# Designing a minibinder against HmoA

How can a small helical protein grip a surface that mixes short nonpolar side chains, aromatic rings and charged groups? That is the problem posed by this mostly helical site on HmoA, a heme-degrading monooxygenase from Actinomycetes. Every structure and binding effect described here is computed, not measured.

Target sequence: MITLVNKVTVTGDLAEFERAHSAVAEFMRVQPGARRFQLLRSAEDPTVFVEVAEWESRDHHARALAAPGFYERAGVMRSLAEFERAMYDVVRTEEPSSGA

Starting binder: MTEEEKLKEKVDDALGKIHKKLHRVRERVEASGVGAAAELQAELDEVQEALVAILAEAYESDADFEKVYAKVMKTEKQFEAVHEKFKAAQ

Predicted complex (target, then binder):
């Protein structure tokens, strides 16, 4: 299991970025080895997002990037924002005790 | 823009171009009915695996983008050789 963390600073139209990101996420979530994807928006700066994407392996992620149609979709998204990415291993997951 | 940032953009652009052409040529080979189609598909698979390896390397935190770019250019030449072989077989 590997986690991609991608800090995104939107430089173009925000609504257009959200649609473009949704198209990429829809494409990627059906690729072999895709797990949970989350898009977080900064509470302080509405143009700043963090994408957290879980993959079974680095190889699965690389194959998804190489899949037909990825680069066309990603190109639209890349034109609207700047990206800083890194790969992480999960060290620990802590579940809350039950209830509210 | 830094020299490293310019290099990353060159890598991304070259990868995107090879990627699009590869999948288009794969479709054309499949539809073509040429006698060499199976051999051409196997050669395109080798190009695909080279691209997968490059993409995995490019996402490493310590990636050397000069070395990555050199691998992209080598893979582009490999792809073009297969593409020319397909053109000749039609």
């Amino acid at each position: 299991m590997i986690t991609l963390v991608n800090k995104v600073t939107v430089t173009g139209d925000l609504a257009e970025f959200e649609r473009a990101h949704s198209a990429v996420a829809e494409f990627m979530r059906v690729q072999p080895g895709a797990r949970r994807f989350q898009l977080l928006r900064s509470a302080e700066d509405p143009t700043v997002f963090v994408e957290v994407a879980e993959w079974e392996s680095r190889d699965h992620h690389a194959r998804a990037l190489a899949a037909p149609g990825f680069y066309e979709r990603a190109g639209v998204m890349r034109s609207l924002a700047e990206f800083e990415r890194a790969m992480y291993d999960v060290v620990r997951t802590e579940e809350p005790s039950s209830g509210a | 823009m830094t020299e490293e940032e310019k290099l990353k953009e060159k890598v991304d652009d070259a990868l995107g171009k090879i990627h699009k052409k590869l999948h288009r040529v794969r479709e054309r080979v499949e539809a073509s009915g040429v006698g060499a189609a199976a051999e051409l598909q196997a050669e395109l698979d080798e190009v695909q695996e080279a691209l997968v390896a490059i993409l995995a390397e490019a996402y490493e935190s310590d990636a050397d983008f000069e070395k990555v770019y050199a691998k992209v250019m080598k893979t582009e030449k490999q792809f073009e050789a297969v593409h020319e072989k397909f053109k000749a077989a039609q």

Each mutant is built on and compared with the working design, the best so far. Residues belong to the binder unless marked as the target's.

## Mutant 1: L55W

Q: L55, on helix 2, rests against target A62, L65 and A66. What does L55W do?

A: It is predicted to be strongly deleterious. No reliable binding pose emerges, probably because tryptophan is too bulky for this patch.

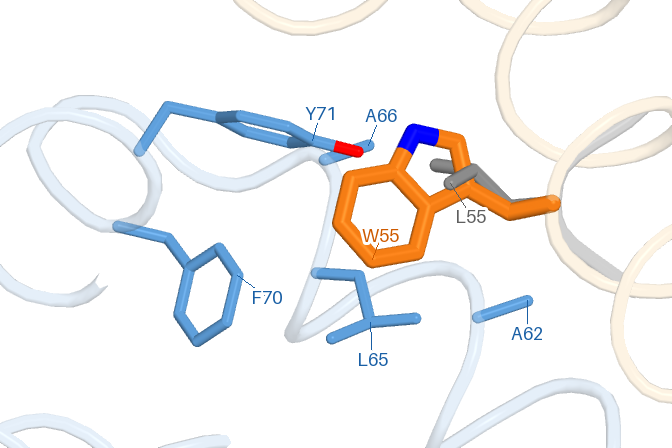
L55W overlaid on the earlier pose near target A62, L65 and A66, with the old side chain gray, the new one orange and target residues blue. Only one of the repeated predictions is pictured each time, with dashes for its possible hydrogen bonds; a bond that most other predictions lack is treated as absent in the text.

## Mutant 2: H23W and V52Y

Q: H23, on helix 1, hydrogen-bonds to the backbone of target A66 and touches target P68. V52, on helix 2, meets target A62 and R63. How does H23W with V52Y fare?

A: The pair is expected to hurt badly. The binder cannot be placed confidently, and either larger ring could be crowding the interface.

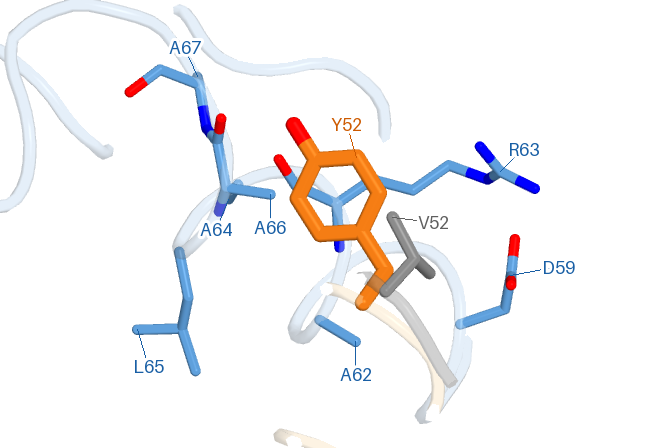
V52Y overlaid on the earlier pose near target A62, R63 and A66.

## Mutant 3: H23V and E49W

Q: H23 contacts target A66 and P68, while E49, on helix 2, forms a salt bridge with target R63. What follows from H23V plus E49W?

A: Predicted binding weakens sharply, with no dependable pose. Valine cannot supply histidine's hydrogen bond, nor tryptophan the salt bridge, but their effects are not separated.

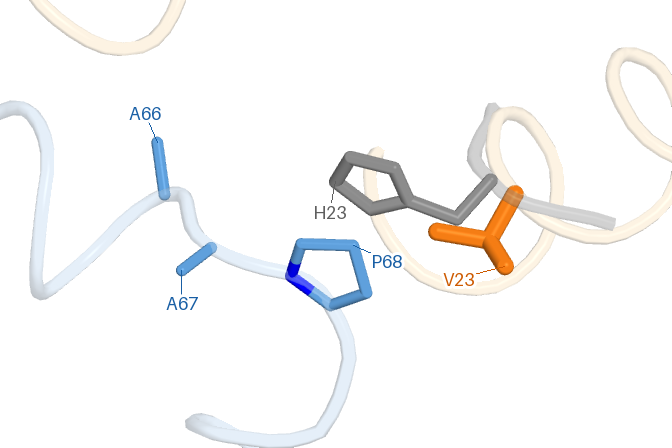
H23V overlaid on the earlier pose beside target A66, A67 and P68.

## Mutant 4: Y59D

Q: Y59, on helix 2, lies against target L4, H61, L65, R85 and M87. What is the effect of Y59D?

A: A large reduction in affinity is expected, and the pose becomes uncertain. Although aspartate might attract target R85, it likely cannot replace a ring spanning this partly nonpolar surface.

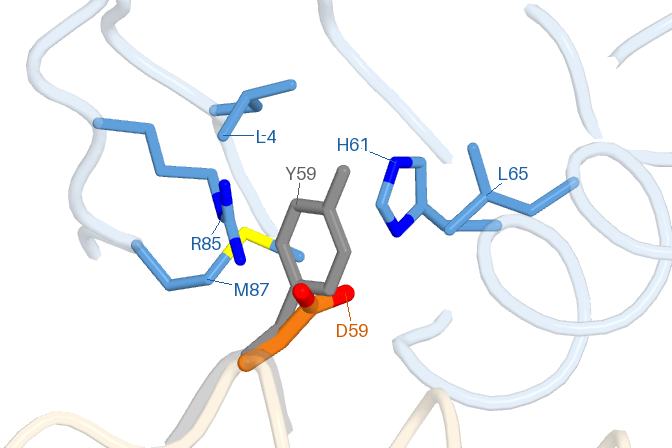
Y59D overlaid on the earlier pose among target L4, H61, L65, R85 and M87.

## Mutant 5: V52Y

Q: V52 sits against target A62 and R63. What does V52Y do alone?

A: It is predicted to be highly deleterious, leaving no trustworthy pose. Tyrosine probably lacks room between the helices. This mutation could account for mutant 2 by itself, so the effect of H23W remains unknown.

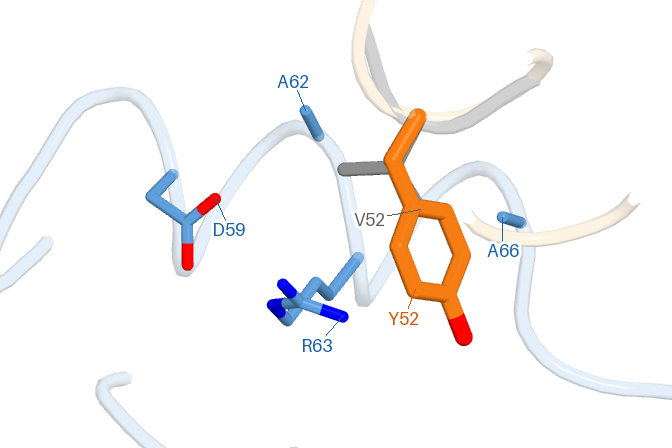
V52Y overlaid on the earlier pose near target D59, A62, R63 and A66.

## Mutant 6: L55E and A56E

Q: L55 covers target A62, L65 and A66, and its neighbor A56 grazes target A62. What about L55E with A56E?

A: Together they are expected to hurt severely. No convincing complex forms in the model, plausibly because burying carboxylates against nonpolar side chains costs them their water.

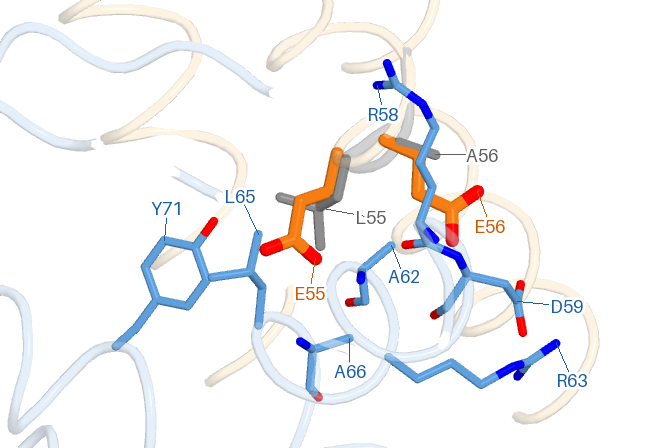
L55E and A56E overlaid on the earlier pose near target A62, L65 and A66.

## Mutant 7: D13E and E60Y

Q: D13, on helix 1, forms a salt bridge with target R78, and loop residue E60 brushes target R58. How do D13E and E60Y perform together?

A: They are predicted to weaken binding greatly, and the placement is unreliable. D13E keeps its charge and E60 contributes little contact, so the interface offers no clear explanation.

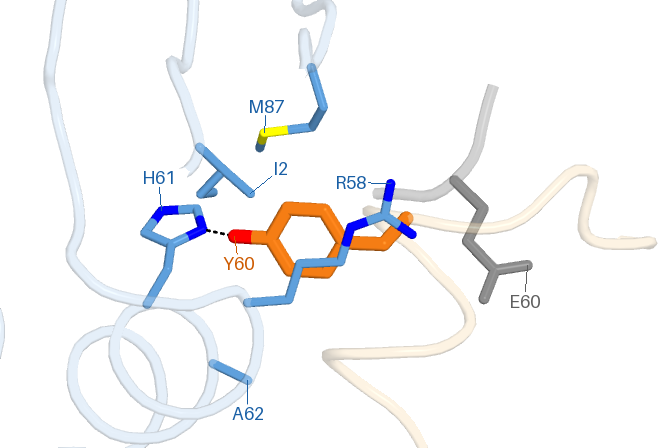
E60Y near target R58, H61 and A62.

## Mutant 8: F79L

Q: F79, on helix 3, has no lasting contact with the target. What comes of F79L?

A: It is predicted to be beneficial and joins the working design. L79 also stays off the target, but L51 now meets target A66, while Q48 loses its hydrogen bond to that residue's backbone. The helices may settle differently around the smaller side chain.

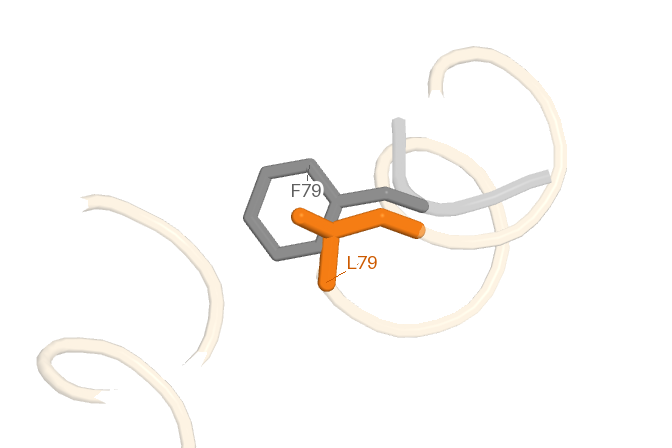
F79L, with no target residue close enough to draw.

## Mutant 9: H19Q

Q: H19, on helix 1, touches target A66, A67 and Y71 and hydrogen-bonds to the backbone of A67. What does H19Q change?

A: It is expected to enhance affinity and is carried forward. Q19 hydrogen-bonds to the backbone of target L65, A66, A67 and Y71 and lies against target P68 and Y71, although H23 loses its bond to target A66. A flexible amide may suit the backbone exposed where the target helix turns into a loop.

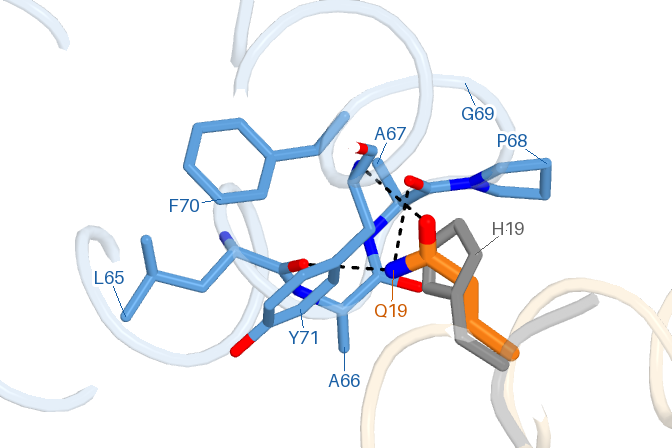
H19Q beside target L65, A66, A67, P68 and Y71.

## Mutant 10: L55E

Q: L55 now touches target Y71 as well as A62, L65 and A66. What happens with L55E alone?

A: Predicted binding is far weaker, with no credible pose. Glutamate is damaging here even without A56E, which suggests that the patch needs a nonpolar partner.

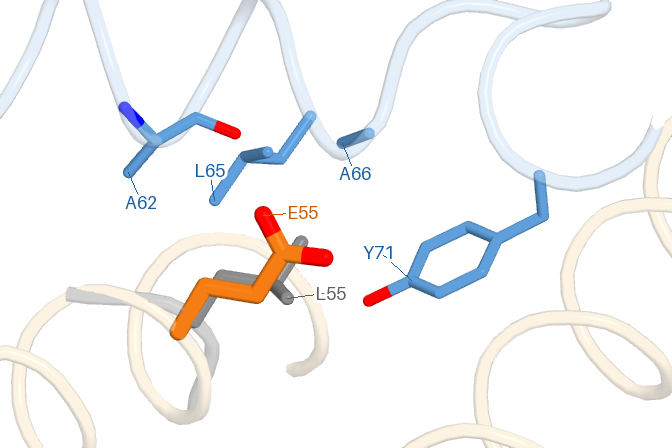
L55E overlaid on the earlier pose near target A62, L65, A66 and Y71.

## Mutant 11: Q19N and E27R

Q: Q19 hydrogen-bonds to the backbone around the target's A67 loop, while E27, on helix 1, makes no steady target contact. How does Q19N with E27R compare?

A: The pair is predicted to strengthen binding, and both enter the working design. N19 rests on target A66 and Y71 without glutamine's hydrogen bonds, and R27 stays clear of the target. D12 gains a salt bridge with target R85, and K20 settles against target Y71 and E72. L15 loses contact with target Y71, and L51 with target A66. Helix 1 may sit more favorably, but neither mutation can be credited alone.

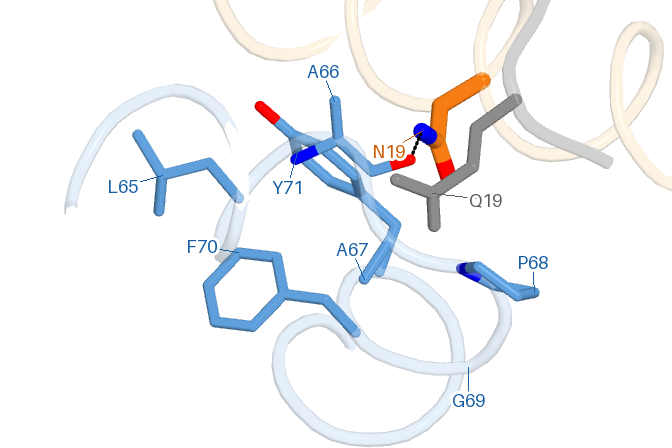
Q19N near target A66, A67, P68 and Y71.

## Mutant 12: L55V

Q: L55 again contacts target A62, L65 and A66. What is the result of L55V?

A: Affinity is expected to fall steeply. V55 retains target A62 and L65 but misses A66. N19 also loses target A66, and K20 its packing on target Y71, despite new hydrogen bonds from Y59 to target R58 and R85. Valine seems too short to fill the space.

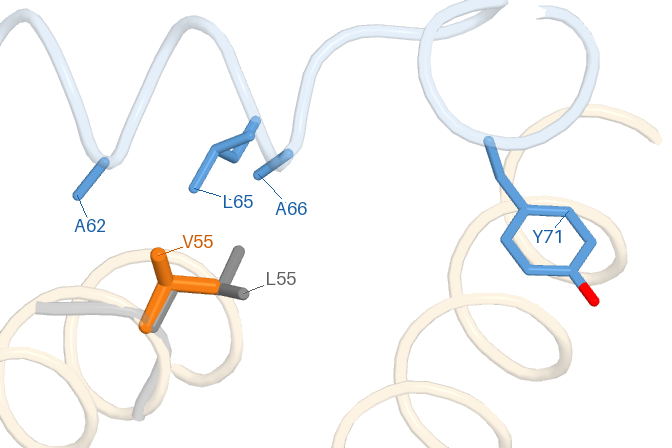
L55V near target A62, L65, A66 and Y71.

## Mutant 13: E49D and L51V

Q: On helix 2, E49 pairs with target R63, and L51 skims target A66. What do E49D and L51V do together?

A: They are predicted to be deleterious. D49 only grazes target R63, while V51 keeps a faint contact with target A66. The lost salt bridge is a likely cause, though L51V may contribute.

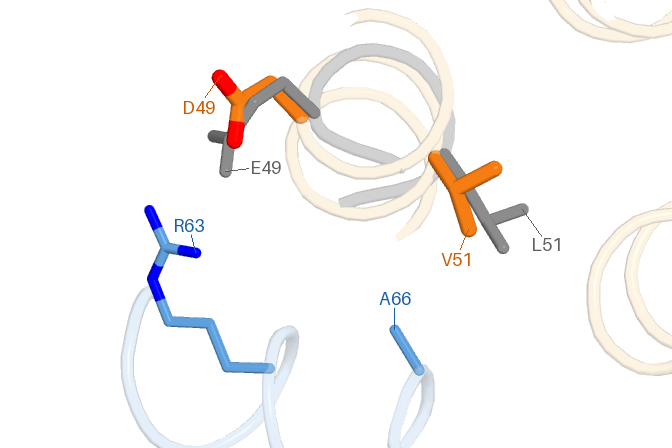
E49D and L51V near target R63 and A66.

## Mutant 14: E30A

Q: E30, on helix 1, has no persistent target contact. What is the effect of E30A?

A: It is predicted to be neutral and is not adopted. A30 makes no steady contact either, so binding probably depends little on this side chain.

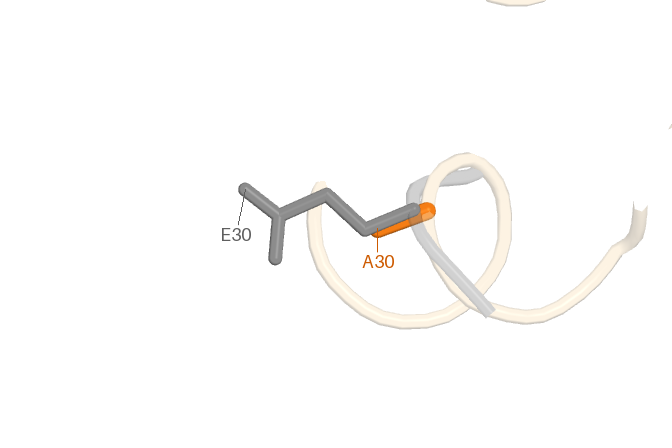
E30A, with no target residue near enough to show.

## Mutant 15: D12E and V25L

Q: On helix 1, D12 forms a salt bridge with target R85, and V25 does not engage the target. How does D12E plus V25L fare?

A: Little change in affinity is expected, so the working design stands. E12 preserves the bridge and L25 remains off the interface. D13 pairs with target R78 and L51 meets target A66, without evident benefit. Either acid appears able to reach target R85.

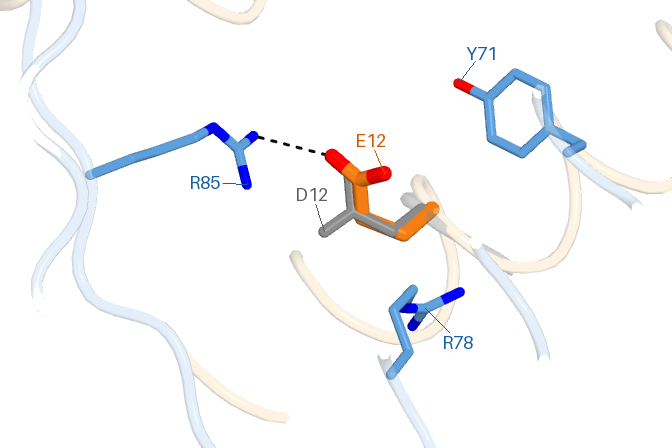
D12E near target Y71, R78 and R85.

## Mutant 16: D12Y and K20D

Q: D12 pairs with target R85, and K20, also on helix 1, lies against target Y71 and E72. What follows from D12Y with K20D?

A: This mutant is expected to hurt. Y12 merely brushes target Y71 and R78, and D20 hardly reaches target Y71, though E9 gains a salt bridge with target R78. Losing the bridge to target R85 or placing an acid near target E72 could each be responsible.

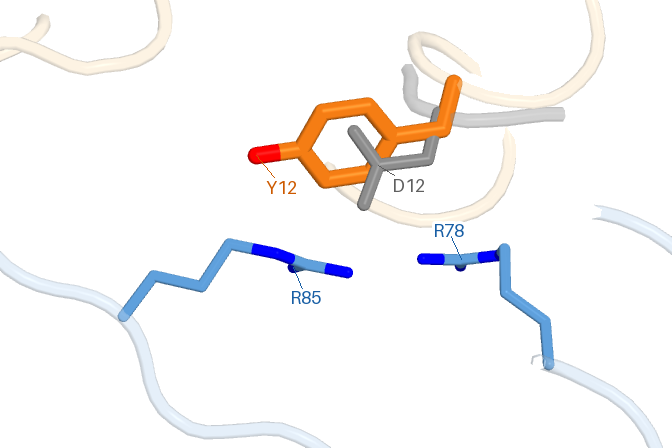
D12Y near target R78 and R85.

## What this target wants

The best design is mutant 11, carrying F79L, H19N and E27R. It is predicted to bind far better than the start, with a confidently modelled interface.

Final binder: MTEEEKLKEKVDDALGKINKKLHRVRRRVEASGVGAAAELQAELDEVQEALVAILAEAYESDADFEKVYAKVMKTEKQLEAVHEKFKAAQ

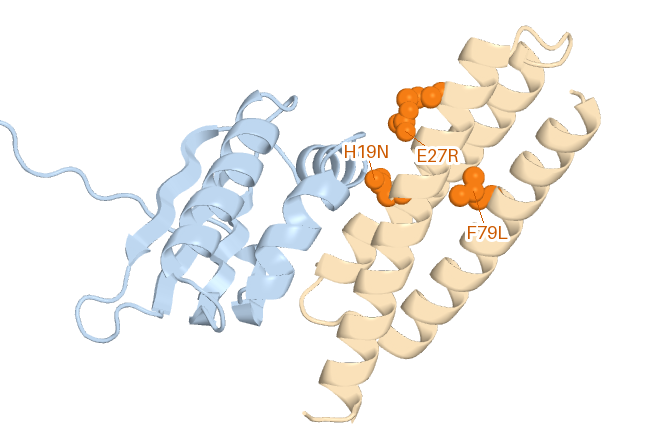
The final complex, with the target pale blue, the binder pale orange and side chains that differ from the start as orange spheres.

The predictions favor a closely fitted core on helix 2: compact V52 against target A62 and R63, leucine at 55 over target A62, L65 and A66, and aromatic Y59 reaching toward the target's strands.

On helix 1, they favor an amide at 19 beside target A66 and Y71, with H23 bonding to the target backbone and K20 against target Y71 and E72. Around the core, they favor glutamate at 49 for target R63 and either acid at 12 for target R85. Support for positions 12, 20, 23 and 49 comes only from paired mutations. Away from the interface, leucine is preferred to phenylalanine at 79.

The predictions argue against a bulky ring at 52 or 55, an acid at 55 or 59, and shortening L55 to valine.